# Fitting a helical minibinder to a methyltransferase surface

How does a small protein cover a surface that is partly oily and partly charged? Burying hydrophobic side chains is generally favorable, but polar groups that lose their water need new partners. That is the problem posed by our site on a class I SAM-dependent methyltransferase.

Here is the target: MTVSTDVPPKNICGDRSVEMEEDGEYQRQLAVFVHSCTEKGIELVKIGELIAGLPQRRSFLDIGAGGGDLTLPISSSFEATTVVEPNSLQAHRLQRRCPGFRVVNDRWDRVALGAERFDFILCSHVLYYIPEGAWLSTIEKMHTHLESGGCVAIVIQSPMGEVAEFFSRFTRYDVNILGLWGDLIRKYGDEAVEVRYFVNEIYTESLDDMVSIGLFLLIDRNFRSHEDEIRKYFEECHKTPGGYRLRQDDILLVIRK

And here is our starting binder, 63 residues long: MEVFDYRELDRRMTREERREYHKAQAELVRDAYENGISQKELFRMVRRAHREMAERVERRRRR

A model of the two together, with the target as the first chain:
Amino acid sequence: MTVSTDVPPKNICGDRSVEMEEDGEYQRQLAVFVHSCTEKGIELVKIGELIAGLPQRRSFLDIGAGGGDLTLPISSSFEATTVVEPNSLQAHRLQRRCPGFRVVNDRWDRVALGAERFDFILCSHVLYYIPEGAWLSTIEKMHTHLESGGCVAIVIQSPMGEVAEFFSRFTRYDVNILGLWGDLIRKYGDEAVEVRYFVNEIYTESLDDMVSIGLFLLIDRNFRSHEDEIRKYFEECHKTPGGYRLRQDDILLVIRK
Amino acid sequence: MEVFDYRELDRRMTREERREYHKAQAELVRDAYENGISQKELFRMVRRAHREMAERVERRRRR
């Protein structure tokens, strides 16, 4: 999920992600990416470390859950799971797979949860679809729904690493996670805000698969006209004896109540 | 604890300075996490790096 439907271009808002998700080529690229990446397994370990430290584990909220690849394994640690997922196909599919979940098919900024509180809130690889100017208020809304002792976990691509370098070679690179980190510390204090880091790898045997992943990571179908340039880049910069390898660095922000 | 004003500095940096700053700060986060450096010490390192970039930007813009 974190890398399936919500993998970013910067500043995409509105209906673009729905159209891309229904593109058969996008779905094929996504499948190649999911089969080639260790990110989900490593992310689950890092999230598990946070969950182990919670004073209670009754309720979990997953924002932008997609198909539930992180939601399902994480939910086993909690008594109740709520999902907010704007993509109708993903939300419907998840609700069928997991009748016990409460699935809210809407954008987070439109969801009203009243006085509900959660012990753990996850927002993994979602912020790319939200204008940067709204990131702080988006997280503030999550924070208002935390139980005492609970936390919000935000996972987002690091500005450093091979995936980030690939982005900067082919797009304007500006994932401004440091601005958000500073805003959160100013708002909640440095004792409430923690930053963690993890590294995973994307590996393929074939160049074609790595190019497919590169196109998927860029999300913008206009880059298909640059396929030869992307192919040359991976051949020159990321070839290994057994195939092709691309390191992906992620930042995990934790906000505690 | 006193926080750095990243947003104010961001408005004054060139695109290249911003890229350098983001990478350097992310490297501090990665290195601190890999080496078990406390969040408190990481914040001090980040604040120092912020001040250094702010001074560099001011020197570039000074008459």

The structures and outcomes we will discuss are computed predictions, plausible but untested by experiment. Each trial makes one swap in the binder and compares the result with the incumbent, the best design so far.

## Contacts across the three helices

We begin on helix 2 with R30K, which scores level with the starting design, so arginine stays. Both side chains lie against the target's M160 and Y197. Lysine avoids a close approach to the like-charged target R247, but with contacts also shifting elsewhere, that relief brings no net benefit.

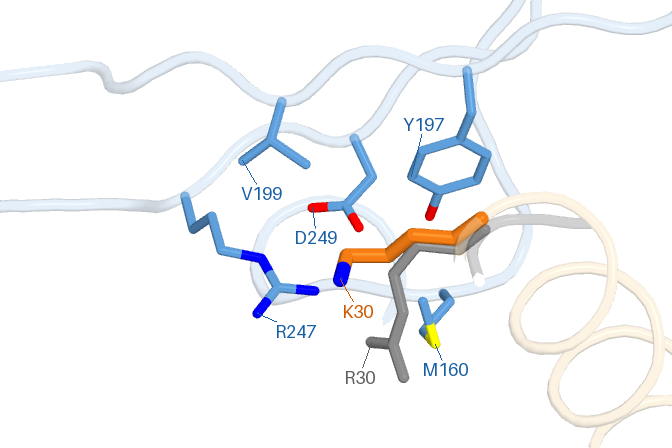
R30K is shown with the old side chain in gray, the new one in orange, and target residues including M160, Y197 and R247 in blue. In every panel, a dashed line is a polar contact in that particular model; the text follows the consensus of the predictions, so the two can differ.

On helix 1 we try D10F, and the modelled interaction gets stronger. The aspartate only grazes the target's N176, whereas phenylalanine rests against both N176 and L178. An aromatic ring probably suits that leucine's greasy surface better than a carboxylate does. D10F is carried forward in the new incumbent.

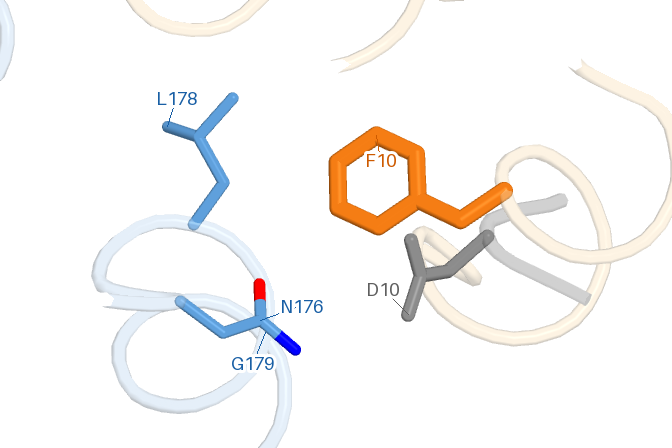
D10F is shown beside target residues N176, L178 and G179.

Q39S, on helix 3, scores far below the incumbent. The glutamine lies along the target's E194 and hydrogen-bonds to the backbone of V195, in a strand. With serine, the binder can no longer be placed reliably. Serine is plausibly too short to reach that backbone.

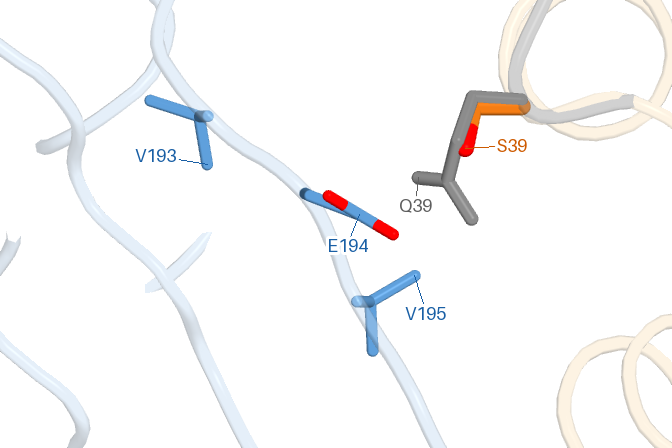
Q39S is overlaid on the earlier design's pose, near target residues V193, E194 and V195.

Back on helix 2, Y33T scores above the incumbent. The tyrosine leans on the target's Y197. Threonine keeps that contact and adds a hydrogen bond to the Y197 backbone, while the binder's V29 picks up target R196. The shorter side chain seems to put its hydroxyl where the strand can use it. Our incumbent now carries D10F/Y33T.

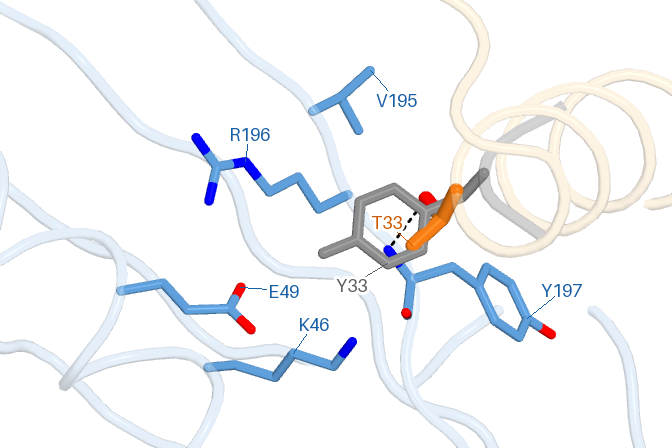
Y33T appears with target residues including V195, R196 and Y197.

## Along helix 2

With H22N, the modelled interaction gets weaker. The histidine nestles among the target's P159, N176 and L178, hydrogen-bonding to N176 and to the backbone of I177 and L178. Asparagine retains only the P159 contact. Although an amide can form hydrogen bonds too, it apparently lacks the reach or geometry for these.

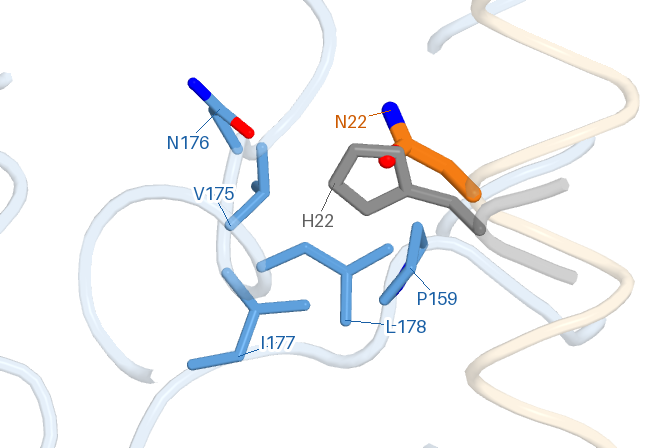
H22N is shown among target residues including P159, N176, I177 and L178.

Next comes V29F, which lands far below the incumbent. Valine sits against the target's W181, V195, R196 and Y197. Phenylalanine gives up R196 and reaches target L178 and I251. Elsewhere, the binder's F4 and F10 lose hydrophobic contacts, and its R47 loses a salt bridge to target D190. The ring may be wedging the other helices out of position, at a cost its own new contacts cannot repay.

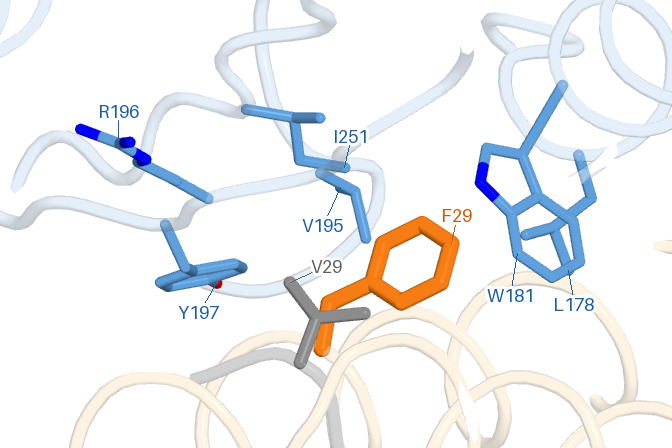
V29F appears with target residues including L178, W181, V195, Y197 and I251.

R19L leaves the modelled interaction essentially unchanged, and the incumbent stands. Arginine makes a hydrogen bond to the target's S168 and a salt bridge to its D174, while leucine simply touches D174. Perhaps these polar bonds earn little more than it costs to strip water from the partners.

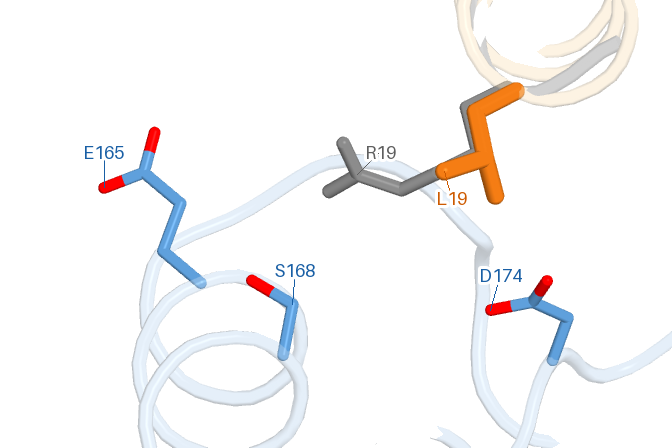
R19L is shown near target residues E165, S168 and D174.

One turn away, R15Y scores below the incumbent. This arginine touches the target's R172 despite their like charges, and forms a salt bridge with target D174. Tyrosine keeps the R172 contact but loses the bridge. The binder's R18 now pairs with D174, and its F4 and F10 slip off target I185 and L178. The cost could come from the lost bridge, the rearrangement, or both.

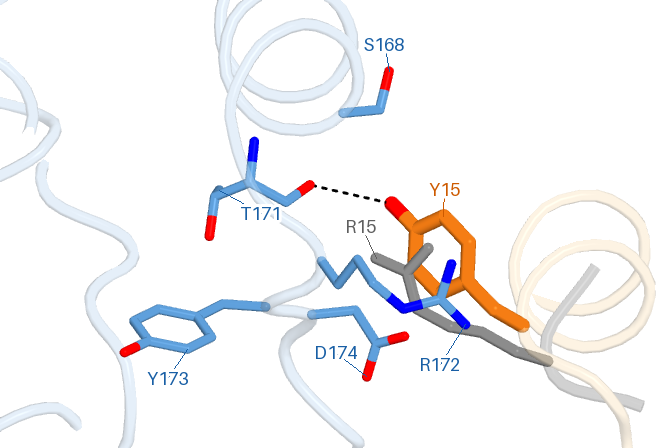
R15Y appears beside target residues including R172 and D174.

E27Q ties with the incumbent and is not kept. Glutamate and glutamine both rest on the target's M160, suggesting that this contact does not need a charge. A new salt bridge between binder R30 and target D249 brings no evident gain.

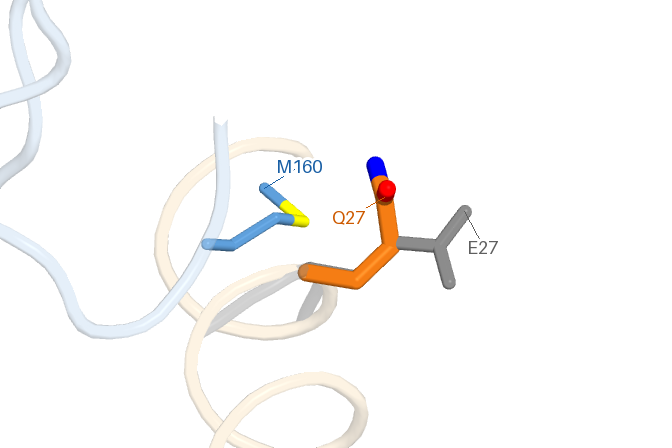
E27Q is shown next to target residue M160.

With K23D, the modelled interaction becomes much weaker. Lysine also lies against the target's M160, and the aspartate variant has no trustworthy placement to inspect. We can only infer that a short, negative side chain covers methionine poorly, and may be repelled by the nearby target E165.

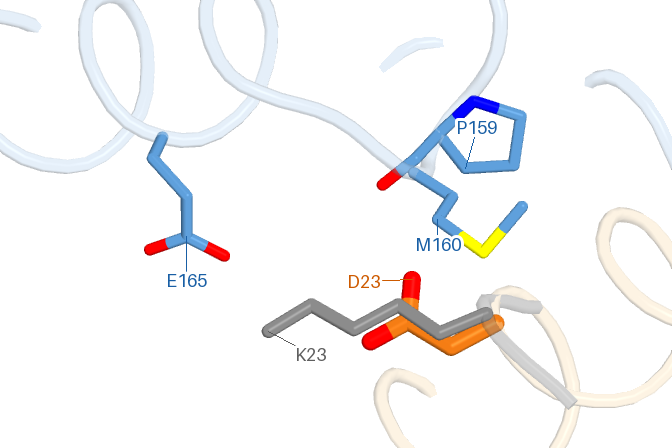
K23D is overlaid on the earlier design's pose, with target residues P159, M160 and E165.

## Around the target's W181 helix

We move to the binder's helix 3, where V46K scores below the incumbent. Valine touches the target's W181, and lysine reaches both W181 and I185. However, the binder's F4, Y6 and R7 each lose a contact. A longer, charged side chain probably fits awkwardly on this hydrophobic patch.

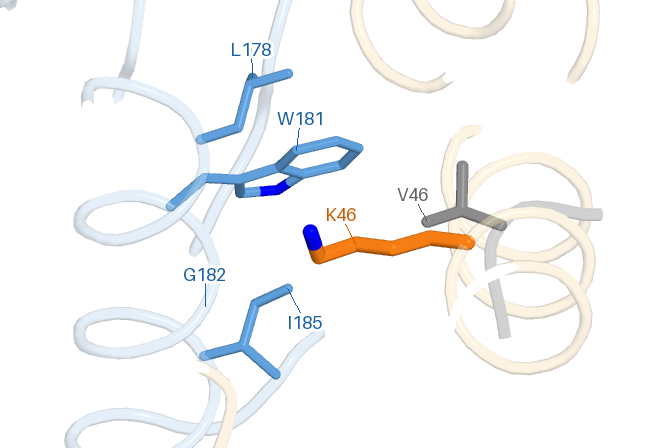
V46K appears with target residues L178, W181, G182 and I185.

At the same position, V46F also weakens the modelled interaction. Phenylalanine keeps valine's contact with target W181, and the binder's Y6 and F43 gain contacts, but its R19 lets go of target S168 and D174. Since R19L was tolerated, that loss is an incomplete explanation. Taken together, the two swaps here suggest that extra bulk, charged or not, shifts how the binder sits.

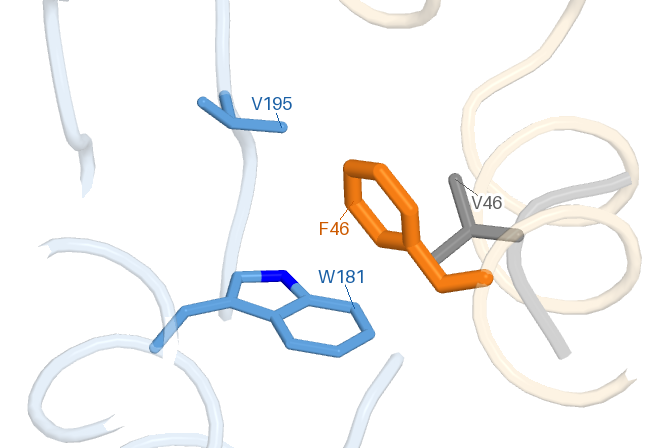
V46F is shown beside target residues W181 and V195.

D5N, in the binder's opening loop, makes no real difference, so aspartate stays. In the incumbent it touches the target's R186 without the salt bridge it had at the start. Asparagine only brushes R186, so this contact seems to contribute little.

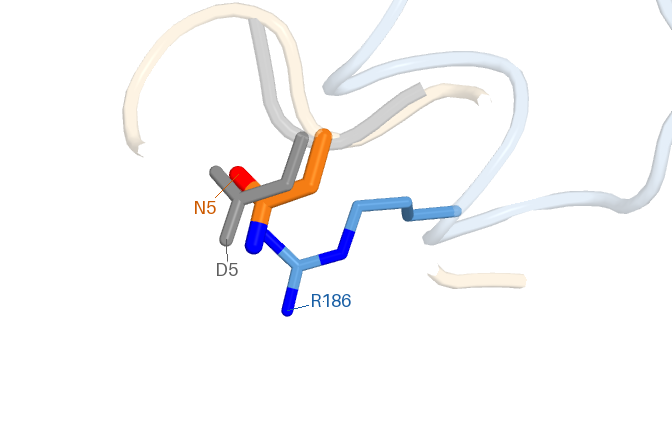
D5N appears next to target residue R186.

Next door on helix 1, Y6G scores below the incumbent. Tyrosine covers the target's L178 and G182, whereas glycine makes no lasting contact, and the binder's F10 also leaves L178. The likely cost is lost hydrophobic cover, perhaps compounded by glycine's tendency to loosen a helix.

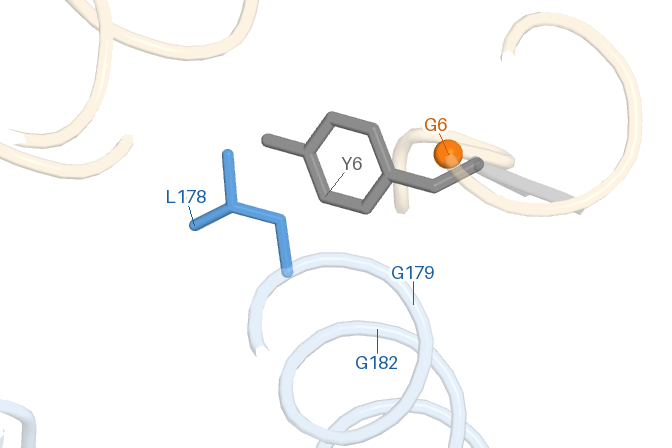
Y6G is shown with target residues L178, G179 and G182.

## Beside the target's V195 and M160

L42E, on helix 3, makes the modelled interaction far weaker. Leucine scarcely reaches the target's V195, yet with glutamate no dependable arrangement of the complex emerges. Direct contacts do not explain so large an effect. Leucine may support the binder's own helical packing, or a charge may be costly in this sheltered spot.

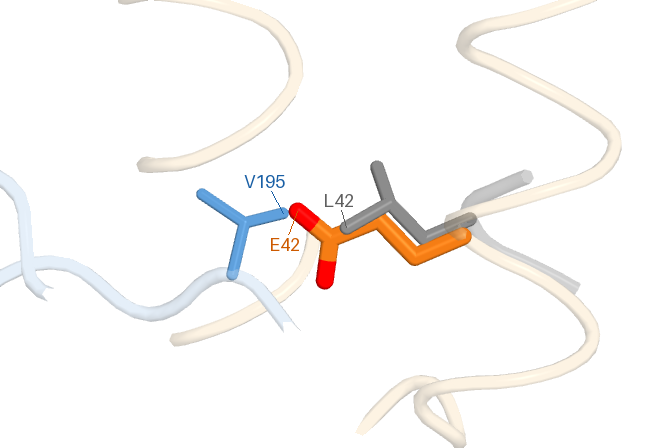
L42E is overlaid on the earlier design's pose, beside target residue V195.

On helix 2, E27M scores about the same as the incumbent and is not adopted. Methionine touches the target's M160, just as glutamate and glutamine do. This position appears content with a long side chain, whether charged, polar or hydrophobic.

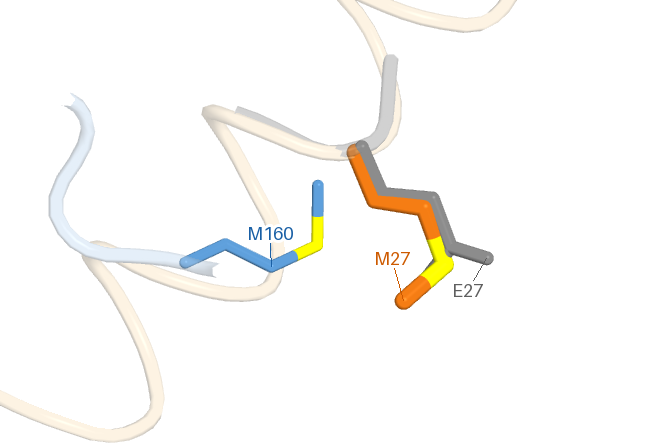
E27M appears alongside target residue M160.

## The interface as a whole

The best design overall carries D10F/Y33T, and its modelled interaction is far stronger than that of the starting binder.

Here is its sequence: MEVFDYRELFRRMTREERREYHKAQAELVRDATENGISQKELFRMVRRAHREMAERVERRRRR

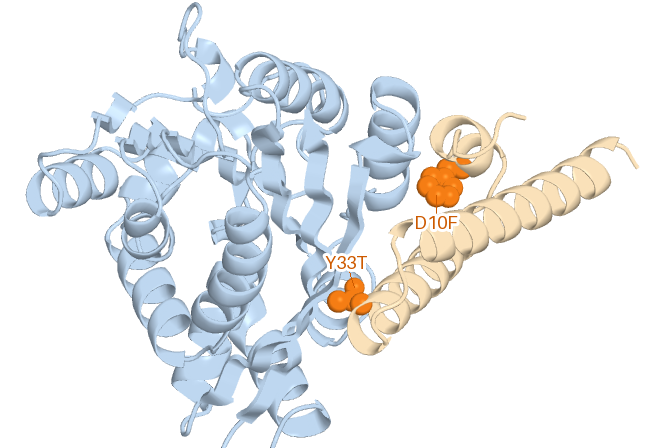
The final complex is shown with the target in pale blue, the binder in pale orange, and the side chains changed by D10F/Y33T as orange spheres.

So what does this target want from a binder? The predictions favor hydrophobic cover over its L178, supplied by aromatic side chains at binder positions 6 and 10. They also favor polar side chains of a length that meets the target's backbone: histidine at binder position 22 for target I177 and L178, threonine at 33 for target Y197, and glutamine at 39 for target V195.

Against the target's W181, the predictions prefer compact valines at binder positions 29 and 46. They also favor keeping the binder's R15 near target D174, its K23 against target M160, and its L42, even though that leucine hardly meets the target. Binder positions 5, 19, 27 and 30 tolerate the swaps tried.

The changes to avoid, on these predictions, are extra bulk at binder positions 29 and 46, acidic side chains at 23 and 42, and shorter side chains at 6, 22 and 39.